# Redesigning an antibody Fv against an ArsR family regulator

The target is an ArsR family helix-turn-helix transcriptional regulator from Geotalea, and the binder is an antibody Fv. Every structure and binding change here is computed, and none has been confirmed by measurement.

Target sequence: MTVEEQALLIRILGHPVRLRIVTELGDRCVCVKEMWQHLCLPQAVVSQHLKVLKESGIVTARREGTRVCYSLQAELMAELVTVLSPRKVPAPCASDPSGRQ

Starting design: VH: EVQLQESGPSLVKPSQTLSLTCSVTGDFDDEDDWSWIRKFPGNKLEYMGYIHFDGSGGYHPSLKSRISITRDTSKNQHYLQLSSVTTEDTATYYCANSSLIYWGEGTLVTVSA VL: DIVLTQSPATLSVTPGDSVSLSCRASQSIDVGLHWYQQKSHESPRLLIKYIVLRNSGIPSRFSGSGSGTDFTLSINSVETEDFGMYFCQQGYSSPYTFGGGTKLEIK

Numbering is sequential along each chain. Binder residues are marked VH or VL, and unmarked residues belong to the target.

The starting design rests its light chain on the target's helices. VL Val31, Val52 and Leu53 gather around Leu8, and VL Asp30 pairs with Arg18. VL Tyr50 lies against Val52 and hydrogen bonds to Glu55, whose backbone also bonds to VL Lys49. In CDR-H1, VH Asp29 and Asp30 form salt bridges with Lys54 and Arg63. Each variant is compared with the working design, the best so far.

## VH S99A + VL K49N

What would you expect VH S99A + VL K49N to do to binding? Probably weaken it. VH Ala99 keeps the serine's contact with Glu55, but VL Asn49, shorter than the framework lysine it replaces, loses the hydrogen bond to that residue's backbone. This is the likelier cost.

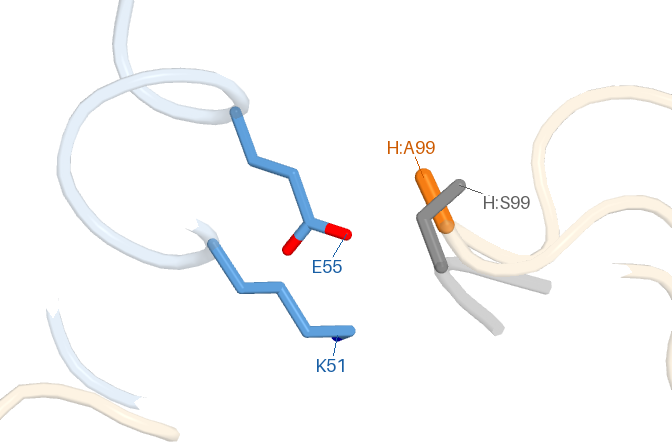
VH S99A beside target Lys51 and Glu55, with the old side chain gray, the new one orange and target residues blue. These views use one predicted model apiece and draw its polar contacts as dashes; a bond that most other predictions lack is treated as absent in the text.

## VH D30Q + VL V31I + Y50T + V52T

Is this combination favourable or unfavourable? Strongly unfavourable, in the prediction. No reliable pose emerges, so the new contacts are unknown. The replacements remove the charge that paired with Arg63 and the ring beside Glu55, and either loss could matter.

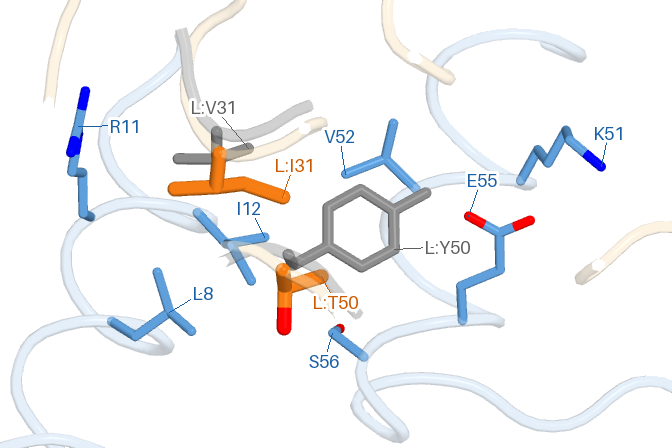
VL V31I + Y50T with target Leu8, Arg11, Ile12, Val52 and Glu55.

## VH F28Q + D30S + VL V31M + V52W

Do these replacements hurt binding? Yes, they are predicted to hurt it badly, and the pose becomes uncertain. Larger side chains at VL 31 and 52 may crowd Leu8, while VH Ser30 lacks the charge for a salt bridge with Arg63.

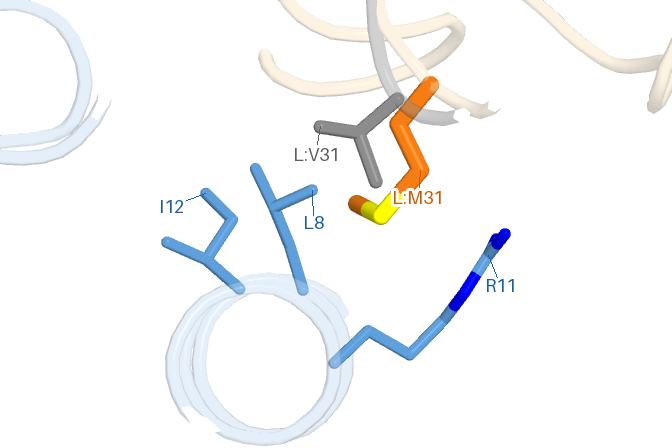
VL V31M with target Leu8, Arg11 and Ile12.

## VH D30T + VL Y50H

What might VH D30T + VL Y50H do to binding? Probably nothing. VH Thr30 trades the Arg63 salt bridge for a hydrogen bond. VL His50, another polar ring, reproduces the tyrosine's contact with Val52 and its bond to Glu55. The starting design stays.

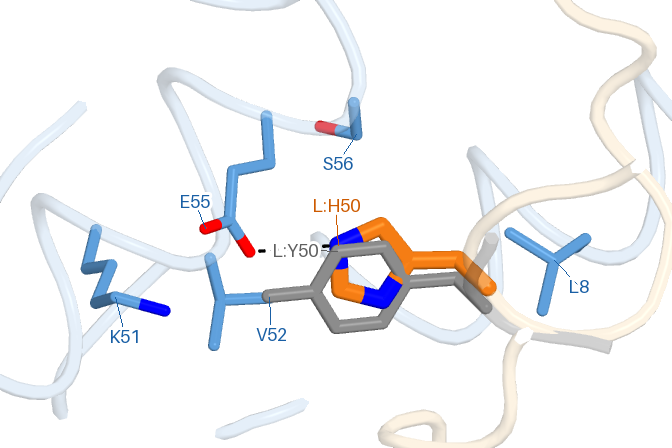
VL Y50H with target Val52, Glu55 and Ser56.

## VH F28W + E31R + S98R + S99E

Is this set favourable for binding? It is predicted to be unfavourable. VH residue 31, previously against Val68, now brings a positive charge near Arg63, and VH Glu99 brings a negative one near Glu55. Both plausibly repel. VH Trp28 and Arg98 find no lasting partner, while the Lys54 salt bridge and VL Tyr50's bond to Glu55 disappear.

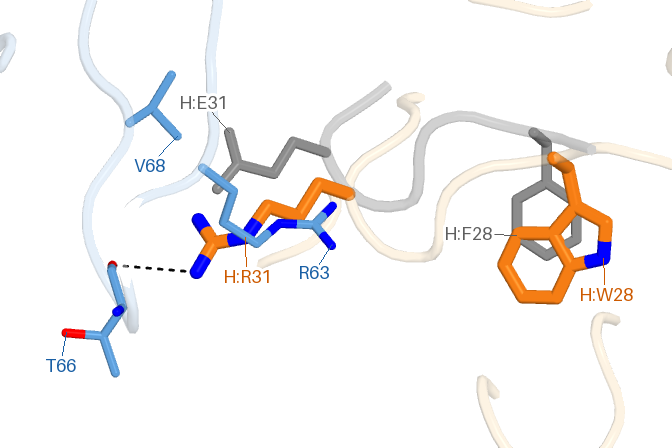
VH E31R + F28W near target Arg63, Thr66 and Val68, with the old binder laid onto the new pose.

## VH D30P + VL V31Y + G32Y

Does this trio hurt binding? No, it is predicted to help, and it becomes the working design. VL Tyr31 keeps the valine's contacts with Leu8, Arg11 and Ile12 and adds a hydrogen bond to Arg18, while VL Tyr32 only grazes the target. VH Pro30 gives up the Arg63 salt bridge to sit against Val68, and VH Asp29 gains a bond to Tyr70. Either loop could supply the gain.

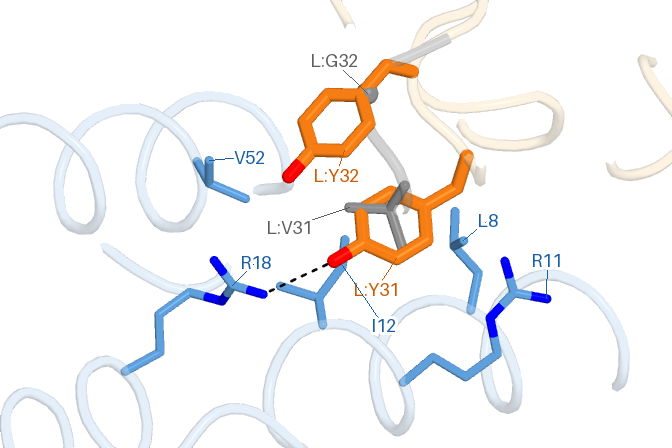
VL V31Y + G32Y with target Leu8, Arg11, Ile12, Arg18 and Val52.

## VH D29N + E31D + I101E + VL V52L

How would you expect these replacements to affect binding? They probably strengthen it, and all are carried forward. VH Asn29 keeps Val68 and Tyr70 as partners but loses the Lys54 salt bridge. VL Leu52 meets Glu4, Glu5 and Leu8 as the valine did, and VH 31 and 101 have little or no contact. Apart from a new backbone bond between VH Gly26 and Arg63, the contacts offer little explanation.

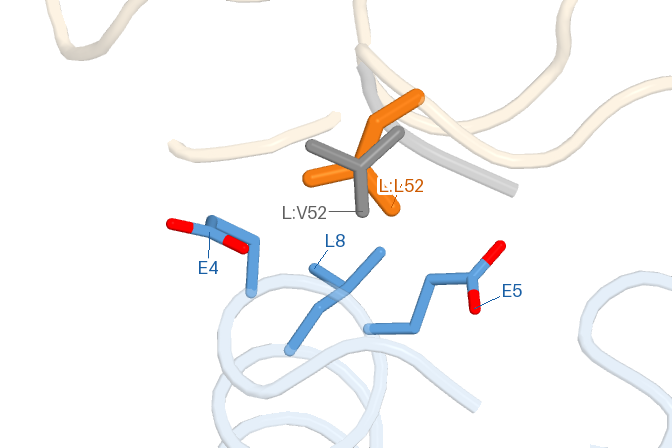
VL V52L with target Glu4, Glu5 and Leu8.

## VH F28L + F53D + S99A + VL L52R

Favourable or unfavourable? Unfavourable, by the prediction. VL Arg52 might seem suited to Glu4 and Glu5, yet it keeps the leucine's contacts without forming a salt bridge. VH Leu28 and Ala99 also keep their partners. VH Asp53 largely loses the ring's contact with Gln43, and VH Gly26 loses its bond to Arg63, which may explain the decline.

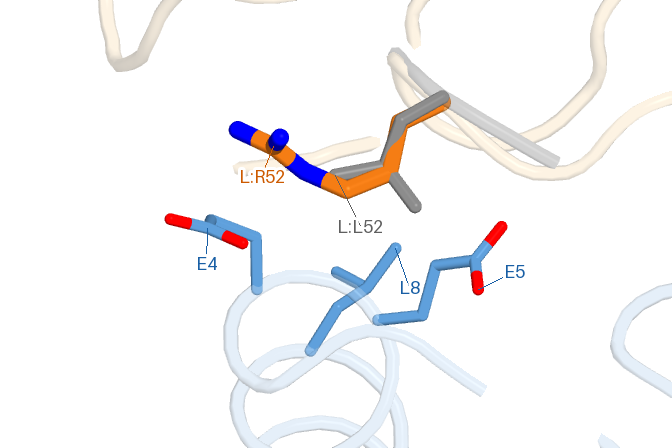
VL L52R with target Glu4, Glu5 and Leu8.

## VH G26A + VL Y31W + Y50S + L53S

Does this set hurt binding? Yes, severely in the model, which finds no dependable pose. Serines at VL 50 and 53 remove much of the surface that met Val52 and Leu8, and VL Trp31 lacks the hydroxyl that likely reached Arg18.

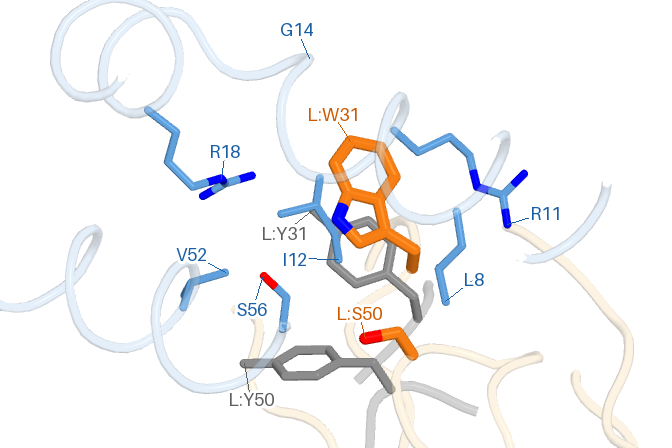
VL Y31W + Y50S with target Leu8, Ile12, Arg18 and Val52.

## VH F28R + VL Y32F + Y50H + L53I

What should these replacements do to binding? Probably weaken it greatly. The pose shifts, and VL His50 now touches Leu8 and Ile12 without bonding to Glu55. VL Phe32 reaches Val52, but VL Ile53 retains only Leu8, and CDR-H1 loses its hold on Arg63 and Val68. Histidine was tolerated earlier, so the company it keeps seems to matter.

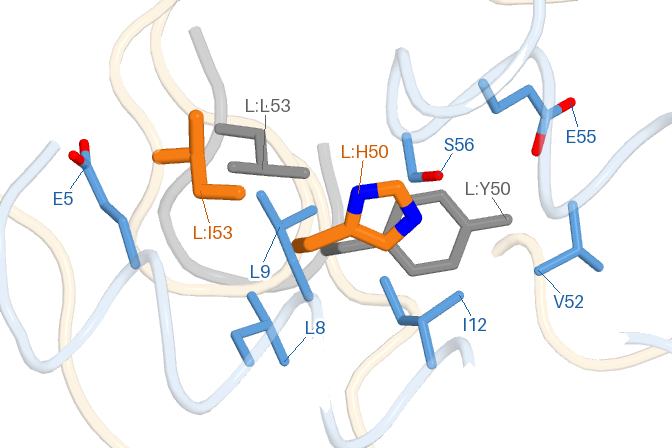
VL Y50H + L53I with target Glu5, Leu8, Ile12, Glu55 and Ser56.

## VL Y50G + L53M

Is VL Y50G + L53M favourable? The prediction is strongly unfavourable, with no trustworthy pose. Glycine has no side chain to cover Val52 or bond to Glu55. With both replacements in CDR-L2, this loop looks central, though methionine's share of the loss is unknown.

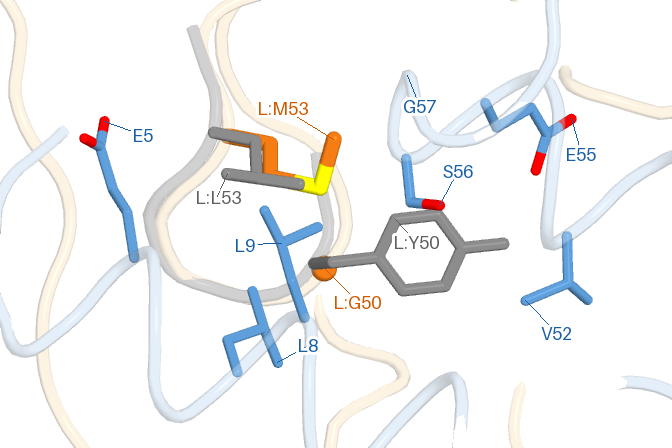
VL L53M + Y50G near target Leu8, Val52 and Glu55, with the variant laid onto the earlier design's pose.

## VH D27E + S98F

Does VH D27E + S98F hurt binding? Yes, it is expected to. VH Phe98 makes less contact with Lys51 than the serine did, suggesting a poor fit for the ring. VH Glu27 drops a faint contact with Arg63, and VH Gly26 loses its bond there. A new salt bridge from VH Asp33 to Lys51 apparently cannot compensate.

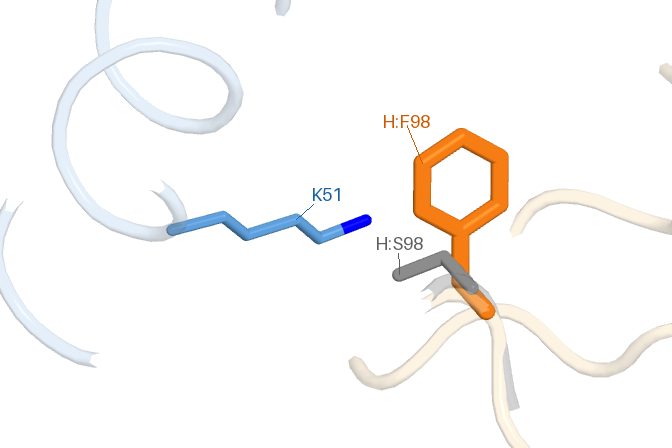
VH S98F with target Lys51.

## VH G26A + N29S + VL Y50R + L53F

What would you expect from this combination? Probably much weaker binding. The pose is unresolved, so any explanation is tentative. VL Arg50 could in principle pair with Glu55, but may cover Val52 less well than a ring, and VL Phe53 adds bulk near Leu8.

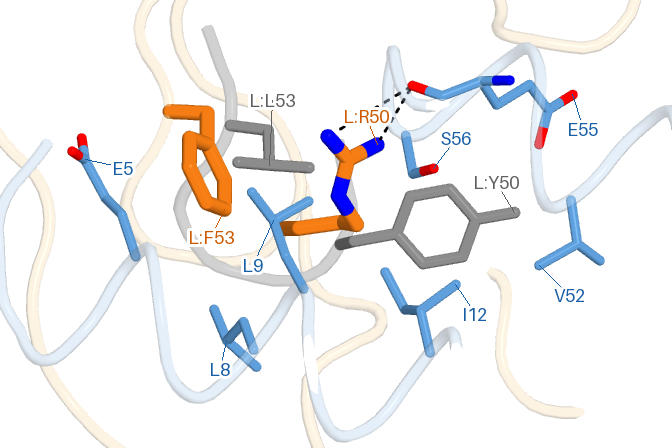
VL Y50R + L53F with target Leu8, Ile12, Val52 and Glu55.

## VH P30H + VL D30T + Y50S + L53M

Are these replacements favourable or unfavourable? Very unfavourable, as computed, and the binder finds no convincing placement. The VL 50 ring is gone again, along with the VL Asp30 charge that pairs with Arg11 in the working design and the proline that meets Val68.

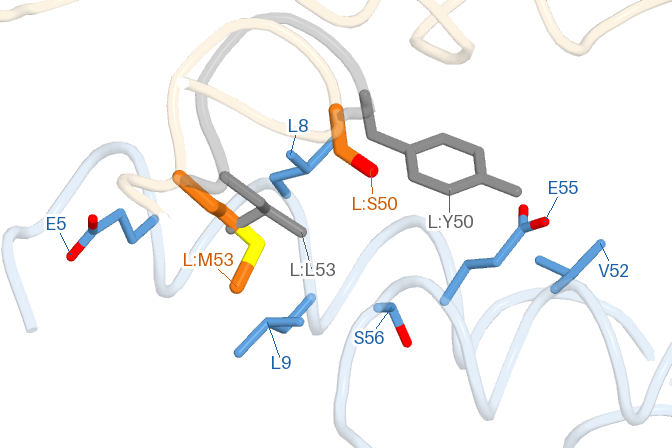
VL L53M + Y50S with target Glu5, Leu8, Val52 and Glu55.

## VH D54S + S98D

Does VH D54S + S98D hurt binding? No, it is predicted to help, and the pair joins the working design. VH Asp98 turns the serine's simple contact with Lys51 into a backbone hydrogen bond, despite lying near the like-charged Glu55. VH Ser54 only brushes Gln43. Some benefit may be indirect: VH Gly26 loses its bond, but VH Phe28 settles against Arg63, and VH Asp31 meets Val68 and bonds to Tyr70.

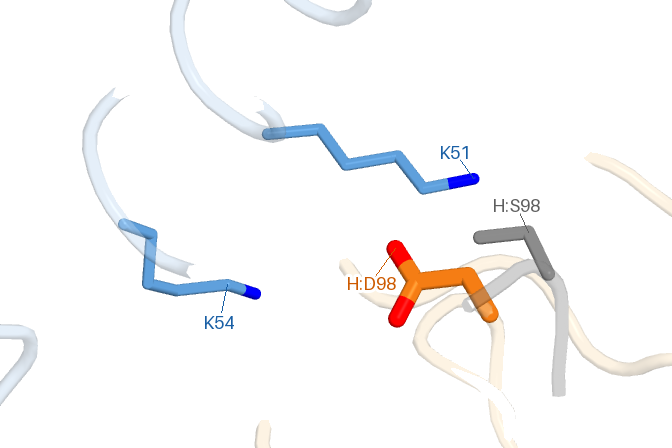
VH S98D with target Lys51 and Lys54.

## VH S99R + VL K49H

What might VH S99R + VL K49H do to binding? Probably weaken it sharply. VH Arg99 touches Glu55 as the serine did, without forming a salt bridge. VL His49 loses the bond to Glu55's backbone, echoing the earlier asparagine, and VH Asp31 loses its bond to Tyr70.

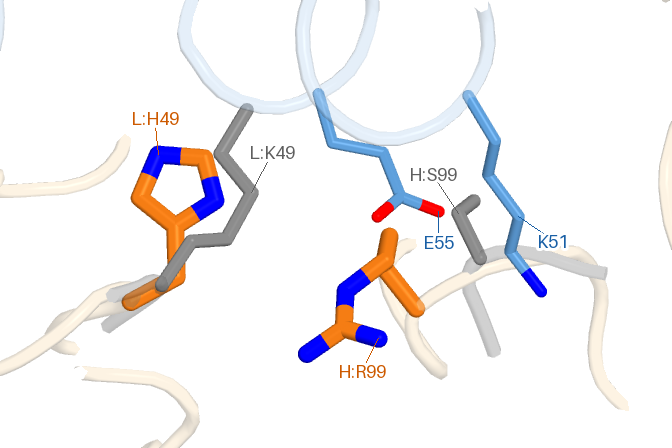
VH S99R + VL K49H with target Lys51 and Glu55.

## VH F28Y + F53Q

Is VH F28Y + F53Q favourable or unfavourable? Neither; it looks neutral in the prediction. VH Tyr28 preserves the contact and backbone bond with Arg63. VH Gln53 mostly withdraws from Gln43, suggesting that contact is dispensable. The working design stays.

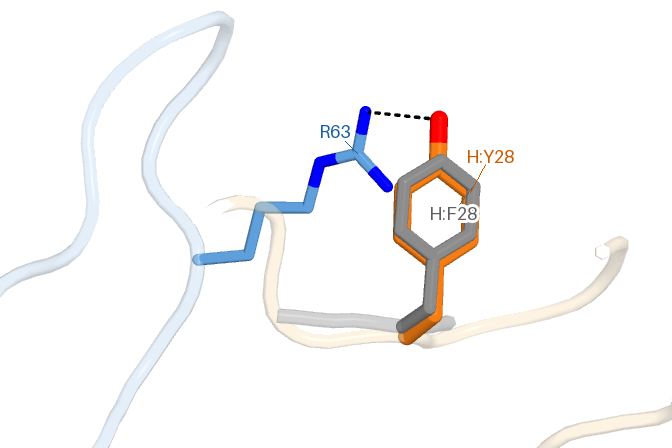
VH F28Y with target Arg63.

## The final design and what the target wants

The best design carries VH D29N + D30P + E31D + D54S + S98D + I101E and VL V31Y + G32Y + V52L. It is predicted to bind far better than the start, with a confidently modelled interface.

Final design: VH: EVQLQESGPSLVKPSQTLSLTCSVTGDFNPDDDWSWIRKFPGNKLEYMGYIHFSGSGGYHPSLKSRISITRDTSKNQHYLQLSSVTTEDTATYYCANDSLEYWGEGTLVTVSA VL: DIVLTQSPATLSVTPGDSVSLSCRASQSIDYYLHWYQQKSHESPRLLIKYILLRNSGIPSRFSGSGSGTDFTLSINSVETEDFGMYFCQQGYSSPYTFGGGTKLEIK

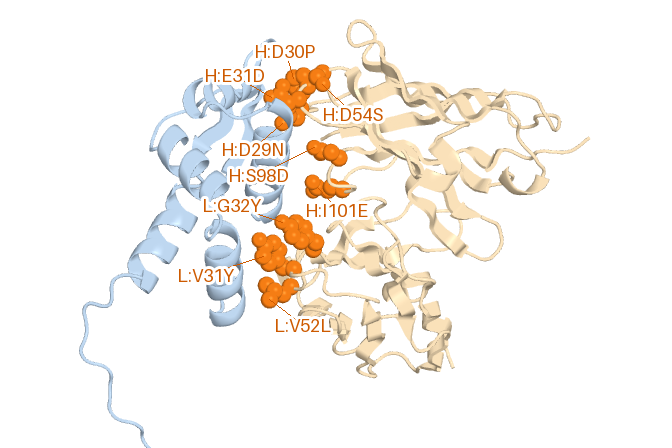
The whole final complex, with the target pale blue, the binder pale orange and side chains that differ from the start as orange spheres.

On the helices, the predictions favor a polar ring at VL 50 that covers Val52 and bonds to Glu55, with VL Lys49 reaching Glu55's backbone. Leucines at VL 52 and 53 suit the patch around Leu8. Tyrosines at VL 31 and 32 both bond to Arg18 in the final model, while VL Asp30 pairs with Arg11.

On the strands, they favor an aromatic VH 28 against Arg63, VH Pro30 against Val68, and short polar side chains at VH 29 and 31 bonding to Tyr70. Compact, acidic VH Asp32 and Asp98 meet Lys54 and Lys51.

The predictions argue against losing the VL 50 ring, replacing VL Lys49 or Leu53, and putting large side chains at VH 98 or 99. Arginine near a target glutamate is no guarantee of a salt bridge. Every variant combines replacements, so these preferences for single positions remain inferences.